The target was a bacterial phosphatidylserine/phosphatidylglycerophosphate/cardiolipin synthase family protein.

Target sequence: MFNKVAPQISSVQKVTKPEKEILWPAQQGFGNLRNGDLTKFPEMEAIISRKHAEKINPLQTFWATFSSAQERLWIIDPYFFNPEKNKGSRQDRIKFVIDQLHETLDAYDIKIITKSHNTITNKNVDDDILRQFKEHVLLLNGFRVKGQEKCNIDIKFNLTTNFDHIHDRFAIIDDELWHFGATVGGFHSQVSAASRGWDASEHGAIEFFNLVWSAEGTVGKK

Starting minibinder: SIRAELEEALEAFRSLADKGDLPDDFPREEHKRAVAIARDGTWTDEEIAELVARFREIIAKALQ

A model of the two together, with the target as the first chain:
Amino acid sequence: MFNKVAPQISSVQKVTKPEKEILWPAQQGFGNLRNGDLTKFPEMEAIISRKHAEKINPLQTFWATFSSAQERLWIIDPYFFNPEKNKGSRQDRIKFVIDQLHETLDAYDIKIITKSHNTITNKNVDDDILRQFKEHVLLLNGFRVKGQEKCNIDIKFNLTTNFDHIHDRFAIIDDELWHFGATVGGFHSQVSAASRGWDASEHGAIEFFNLVWSAEGTVGKK
Amino acid sequence: SIRAELEEALEAFRSLADKGDLPDDFPREEHKRAVAIARDGTWTDEEIAELVARFREIIAKALQ
Repeated sequence: MFNKVAPQISSVQKVTKPEKEILWPAQQGFGNLRNGDLTKFPEMEAIISRKHAEKINPLQTFWATFSSAQERLWIIDPYFFNPEKNKGSRQDRIKFVIDQLHETLDAYDIKIITKSHNTITNKNVDDDILRQFKEHVLLLNGFRVKGQEKCNIDIKFNLTTNFDHIHDRFAIIDDELWHFGATVGGFHSQVSAASRGWDASEHGAIEFFNLVWSAEGTVGKK
Repeated sequence: SIRAELEEALEAFRSLADKGDLPDDFPREEHKRAVAIARDGTWTDEEIAELVARFREIIAKALQ
């Protein structure tokens, strides 16, 4: 059985918390740094390589954790769908995130809070982003079985209305808090770190997320 | 090859899922294992062949 080399199978109880770590995203693929250790501040060669790369490699450790979630995938980041200039398009970012929502995903509660991307001349950008995700989740739900929770996704764009002072960027994967110095997922070309392993409930992140989430319901109802 | 046959079965499942035609008792844990095998490549051809045979039966019933 190939999968018996994986000690963390679905039947194992999640009684232990992940170890607290600080991780530094790298350009040449995770584990391809000179020393292979993302827990150390990167060397100048790695910093320069990432800064000048045409496409930025995201933090694979985060995305592997994201794809393995059992219940909750929550993200708050005003710039989640705003790649840096000349570092790919918004559509590239959307497709990357959709690709992490694998047909084998177990998580069923996906929420993203970000800023609006609508402009004066195009007021349909936000709806198109949400439509792409909802269409993908319909396919994903085609793989869900009797007794399995159907996956739901929603995206609120309320950080550009009543919450324009919020620049915190974090994700809650099940009960684990991930905090990012820049874009969630490790997409930024400059030096920034991710901190992981904190309990999202104990540190108030779930309550804060719900506060922001509920405010959108009163402001942006259509 | 048997691995190509596995990939064909996985693609057939995606088509059925898109149409809403996968059975209610779709074998989710076996499906997860098949996706891992397609990426990993460490299973024997005989083990993969048994899995493919079961998937083809499921696909055939779903298409009836």

All complexes described here were modeled, and all binding outcomes were predicted from them, not measured.

Round 1 put arginine in place of Asp18, in the binder's first helix, where the aspartate had only grazed the target's Leu139. Predicted binding was far stronger, and the variant became the current lead. The arginine lay against Leu139, and the binder shifted on the target: its Val35 reached the target's Glu103, while its Arg28 lost hydrogen bonds to the backbone of target residues Thr104 and Leu105 and moved away from the like charge of target Arg144. The hydrocarbon stretch of arginine probably suited a leucine neighbor better than a short, charged side chain did, though the shift may also have contributed.

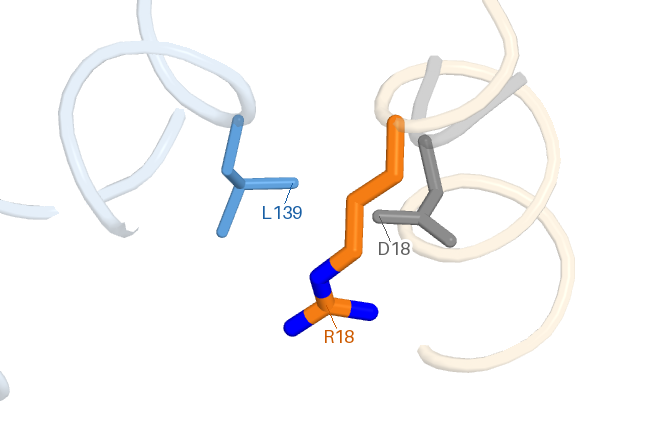
Arginine (orange) in place of the binder's Asp18 (gray), with the target's Leu139 in blue. Only one of the repeated predictions is pictured each time, with dashes for its possible hydrogen bonds; the text counts only contacts that most of the models share.

Round 2 tried isoleucine in place of Ala17, a first-helix residue that sat against the target's Gly142 and Phe143. The design ranked far worse than the current lead, so alanine stayed. The modeled binder found no reliable placement, which left its new contacts unknown. A plausible explanation was crowding: glycine has no side chain and lets a partner helix come very close, leaving little room for a bulky, branched residue.

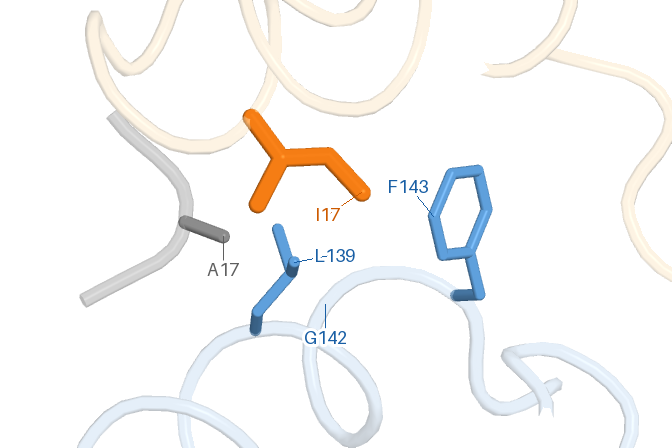
Isoleucine in place of the binder's Ala17, with target residues Leu139, Gly142 and Phe143.

In round 3 the swap was asparagine in place of Lys32, on the binder's second helix. In the current lead, this lysine rested on the target's Thr104. Predicted affinity fell, and the swap was dropped. Asparagine still touched Thr104, so the contacts did not explain the loss. The lysine had formed a salt bridge with the target's Asp106 in the starting design, however, which suggested that a long, positive side chain was useful near that acid.

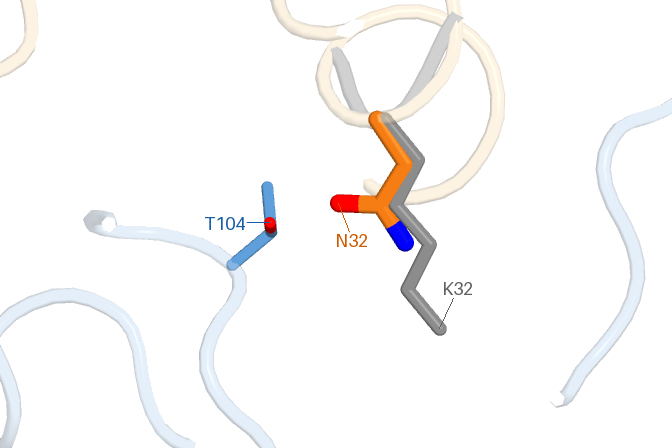
Asparagine in place of the binder's Lys32 beside target Thr104, with the previous binder overlaid on the new pose.

Round 4 returned to the first helix with leucine in place of Phe13, whose ring had leaned on the target's Phe143. This was computed to be favorable, and Leu13 joined Arg18 in the current lead. Leucine kept the contact with Phe143. Elsewhere, the binder's Asp24 settled against the target's Lys146 and made a hydrogen bond between their backbones, and binder Arg28 regained its bond to the backbone of target Thr104. The smaller hydrophobic side chain may have let the binder seat more comfortably around Phe143, bringing those other groups within reach.

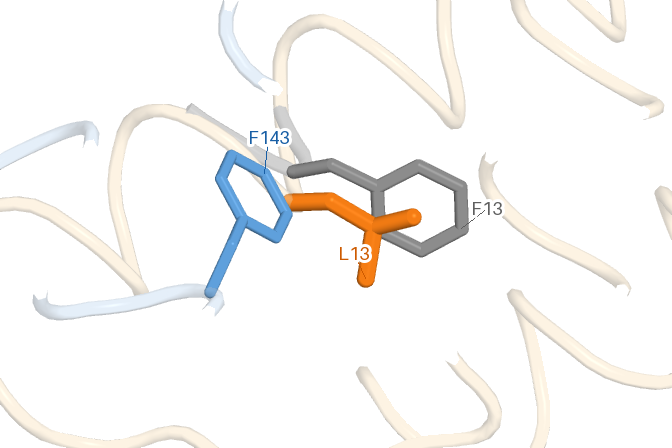
Leucine in place of the binder's Phe13, shown with the target's Phe143.

Round 5 placed tyrosine in place of Leu10, a first-helix residue in only marginal contact with the target's Glu103. The swap was predicted to be deleterious and was not kept. Tyrosine hydrogen-bonded to Glu103 and pressed against both it and target Phe143. Meanwhile, the binder's His31 lost its own hydrogen bond to Glu103, and binder Arg28 lost its bond to the Phe143 backbone while drawing away from target Arg144. The new ring seemed to have gained its contacts at the expense of more useful ones.

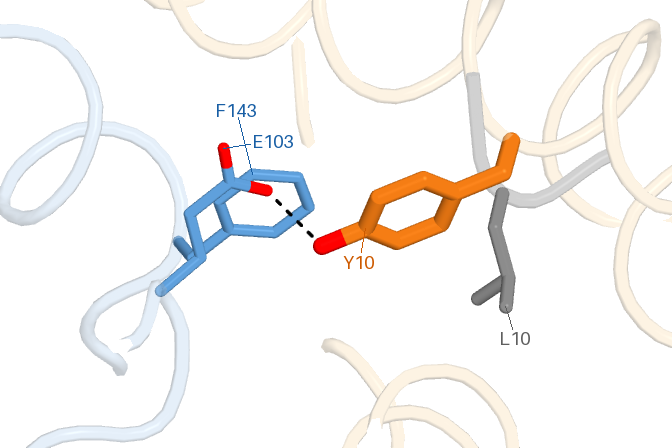
Tyrosine in place of the binder's Leu10, with Glu103 and Phe143 of the target.

Round 6 tested asparagine in place of Arg18, the first-helix residue lying against the target's Leu139. Predicted binding was much weaker, and arginine was retained. Asparagine also contacted Leu139, so no missing contact accounted for so large a drop. The nature of the contact probably mattered: asparagine, like the original aspartate, is short and polar and offers a leucine little nonpolar surface.

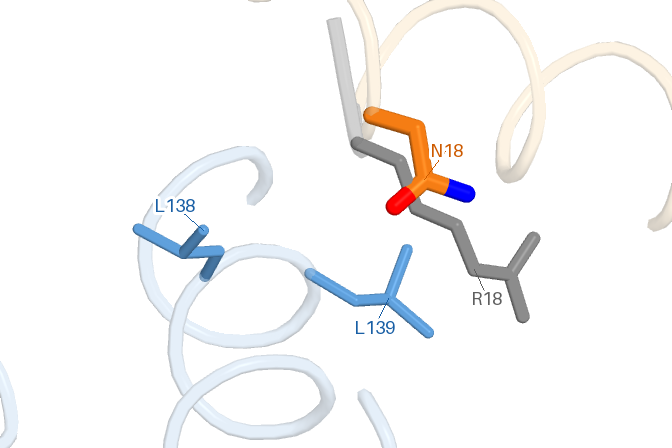
Asparagine in place of the binder's Arg18, with target residues Leu138 and Leu139.

Round 7 used asparagine in place of Val35, which reached from the second helix to the target's Glu103 and Thr104. The result was predicted to be neutral, and the current lead kept its valine. Asparagine preserved both contacts and added a hydrogen bond to Glu103. Polar groups must give up water to bond with each other, so the new bond may simply have broken even.

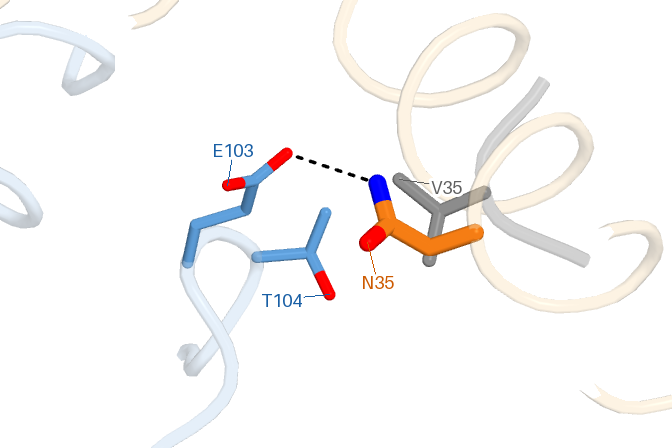
Asparagine in place of the binder's Val35, alongside the target's Glu103 and Thr104.

Round 8 put histidine in place of Arg14. From the first helix, that arginine formed a salt bridge with the target's Glu103 and lay across Glu103, Leu139 and Phe143. The variant ranked worse and was set aside. Histidine touched the same target residues, but had a hydrogen bond to Glu103 where the salt bridge had been. Since histidine is mostly uncharged at neutral pH, the likely cost was the lost charge pairing.

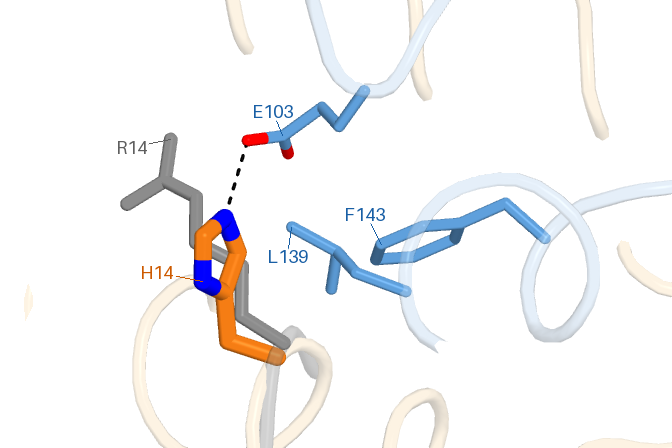
Histidine in place of the binder's Arg14, with target residues Glu103, Leu139 and Phe143.

In round 9, the loop after the binder's first helix received glutamate in place of Asp24. The aspartate sat against the target's Lys146, with a hydrogen bond joining their backbones. Predicted affinity stayed about level, so Asp24 remained. Glutamate reproduced both interactions. The swap conserved the charge and the hydrogen bond used only main-chain atoms, which probably made the extra side-chain length unimportant.

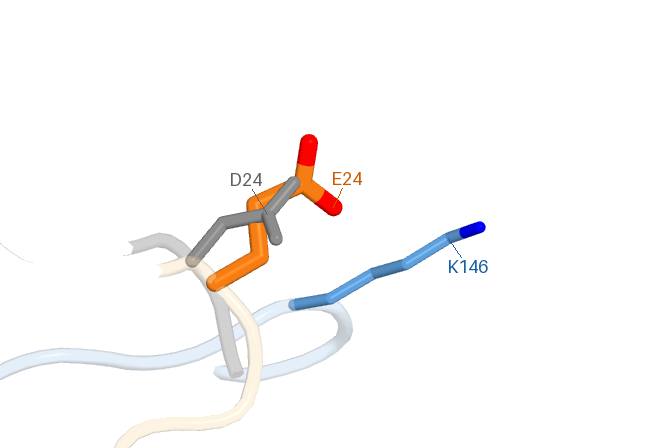
Glutamate in place of the binder's Asp24, next to the target's Lys146.

Round 10 tried valine in place of Arg18, again changing the first-helix partner of the target's Leu139. The two designs ranked about equally, and arginine stayed in the current lead. Valine rested on Leu139 as well. That an uncharged residue could match arginine argued against a need for positive charge here. What valine and arginine shared, and aspartate and asparagine largely lacked, was hydrocarbon surface to set against the leucine.

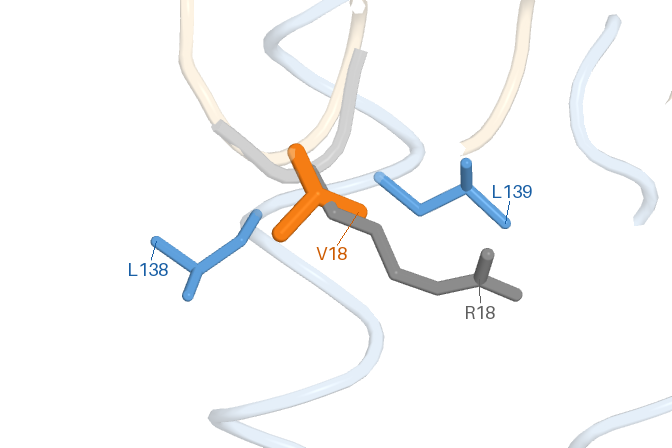
Valine in place of the binder's Arg18, with the target's Leu138 and Leu139.

Round 11 introduced glycine in place of Trp43, in the loop after the binder's second helix. The tryptophan had touched the target's Phe2 in the starting design but had no consistent target contact in the current lead. Predicted affinity rose, and Gly43 was carried forward with Leu13 and Arg18. Glycine made no lasting contact either, and the only other difference was that binder His31 stopped touching target Thr104, so the contacts left the gain unexplained. Shedding a large ring or giving the loop more freedom to turn might have helped, but that remained a guess.

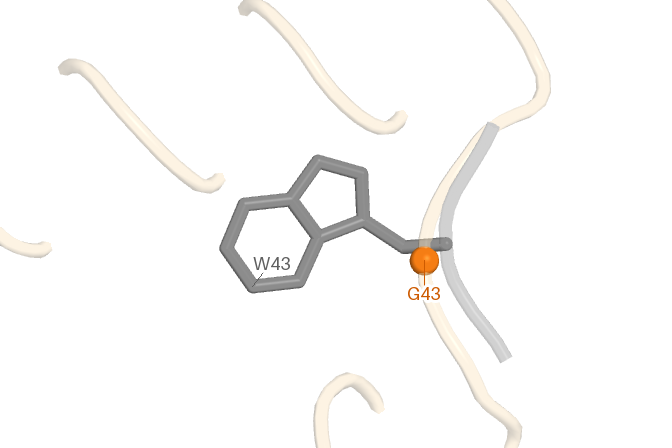
Glycine in place of the binder's Trp43, with no target residue near enough to be shown.

Round 12 put glycine in place of Ala17, removing the first-helix methyl group that met the target's Gly142 and Phe143. Predicted binding was essentially unchanged, and alanine was kept. Glycine only brushed target residues Leu138, Leu139, Gly142 and Phe143. The binder also lost the contact from its Arg14 to Phe143, along with the His31 hydrogen bond and the Val35 contact to target Glu103. Why those losses cost so little was unclear, but the position appeared to tolerate a smaller residue much more readily than a larger one.

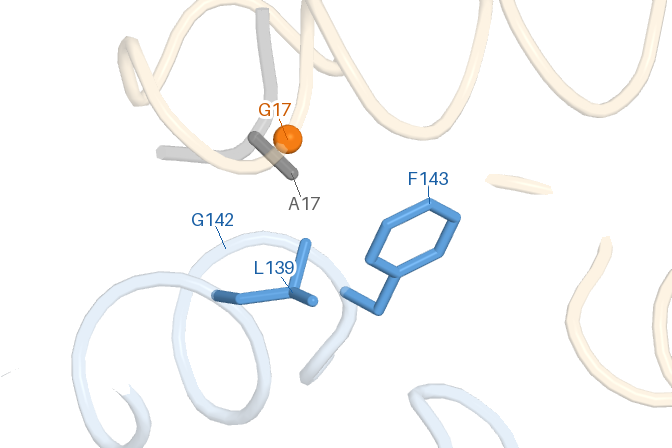
Glycine in place of the binder's Ala17, with Leu139, Gly142 and Phe143 of the target.

Round 13 tested tyrosine in place of Arg14, the first-helix residue that paired with the target's Glu103 and also contacted its Leu139 and Phe143. This was computed to be strongly unfavorable, and the current lead stood. Tyrosine lay against the same residues without a salt bridge, and the binder's Leu13 lost touch with Phe143. As with histidine, a ring seemed a poor substitute for the positive charge. Tyrosine also lacked histidine's hydrogen bond to Glu103 and disturbed a neighbor, which may explain the larger penalty.

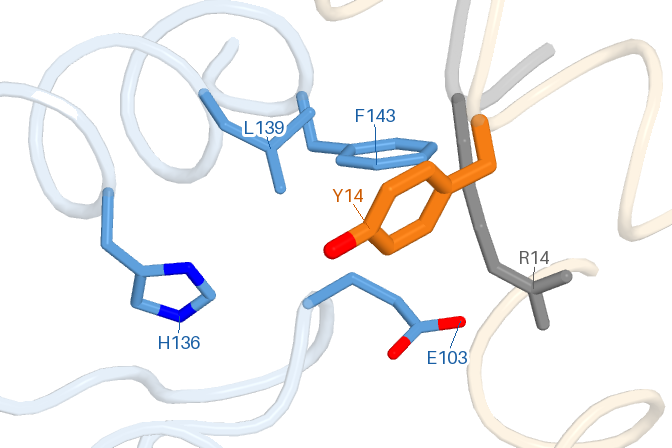
Tyrosine in place of the binder's Arg14, with target residues Glu103, His136, Leu139 and Phe143.

In round 14 the swap was isoleucine in place of His31, a second-helix residue that hydrogen-bonded to the target's Glu103 and nestled against Glu103 and Phe143. Predicted binding was weaker, so histidine stayed. Isoleucine held on to Phe143 alone. Binder Phe26 picked up contacts with target Arg144 and Val145, and binder Arg28 with target Thor104, but binder Asp24 lost its backbone bond to target Lys146 and binder Val35 left Thor104. A purely hydrophobic residue apparently did only half the job at a spot bordered by both an aromatic ring and an acid.

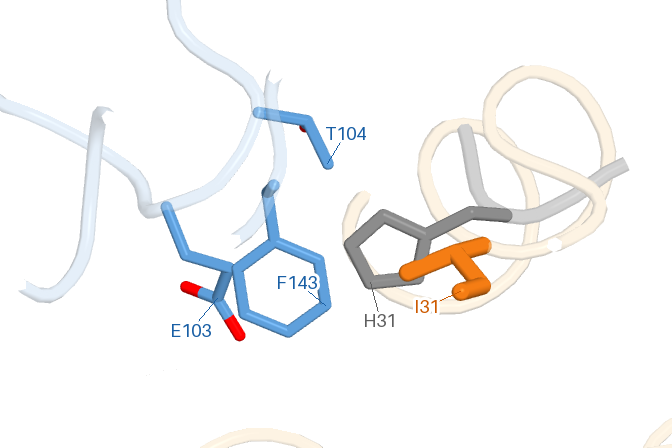
Isoleucine in place of the binder's His31, with the target's Glu103, Thr104 and Phe143.

Round 15 tried glutamine in place of Ala17, the first-helix residue facing the target's Gly142 and Phe143. Predicted affinity fell sharply, and the swap was discarded. Glutamine kept those contacts, reached target Leu139 and hydrogen-bonded to its backbone. However, the binder's Arg18 came off Leu139, and its Asp24 lost the backbone bond to target Lys146. Taken with the isoleucine and glycine results, this suggested a tight space in which extra bulk displaced other contacts, even when the side chain made a bond of its own.

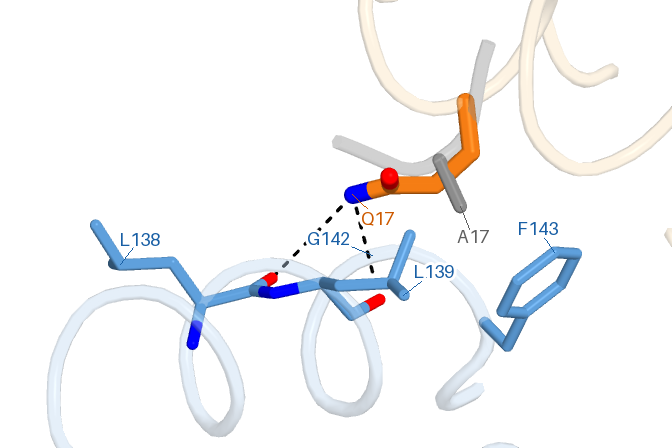
Glutamine in place of the binder's Ala17, with target residues Leu138, Leu139, Gly142 and Phe143.

The best design overall was the lead from round 11, with leucine in place of Phe13, arginine in place of Asp18 and glycine in place of Trp43. It ranked far better than the starting design, and its interface was modeled with confidence.

Final minibinder: SIRAELEEALEALRSLARKGDLPDDFPREEHKRAVAIARDGTGTDEEIAELVARFREIIAKALQ

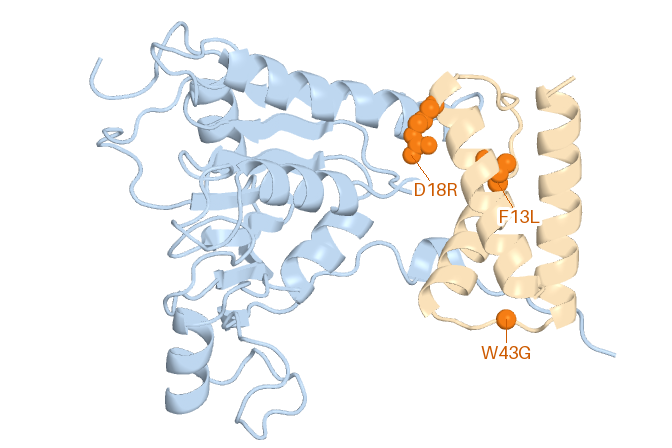
The whole final complex, with the target in pale blue, the binder in pale orange and the side chains that differ from the start as orange spheres.

Overall, the predictions favored a binder that surrounded the target's Phe143 with close-fitting side chains, here Leu13, Arg14, Ala17, Leu22, Phe26 and His31. On the binder, position 13 did better with leucine than phenylalanine, and position 17 needed to stay as small as alanine or glycine. Position 18 favored arginine or valine, probably for the nonpolar surface they offered the target's Leu139.

Around that patch, the predictions favored polar partners for the target's acidic loop: Arg14 for a salt bridge and His31 for a hydrogen bond to target Glu103, and Lys32 near target Asp106. In the final model, binder Arg28 also paired with Asp106 and bonded to the target's backbone and Gln148, though it was never varied, and neither were Leu22 and Phe26. Binder positions 24 and 35 each accepted the one alternative tried, and position 43 favored glycine over tryptophan for unclear reasons. The binder changes predicted to be most damaging were bulk at 17, a short polar residue at 18 and tyrosine at 14. Added hydrogen bonds at positions 10 and 17 were also best avoided when they came at the price of existing contacts.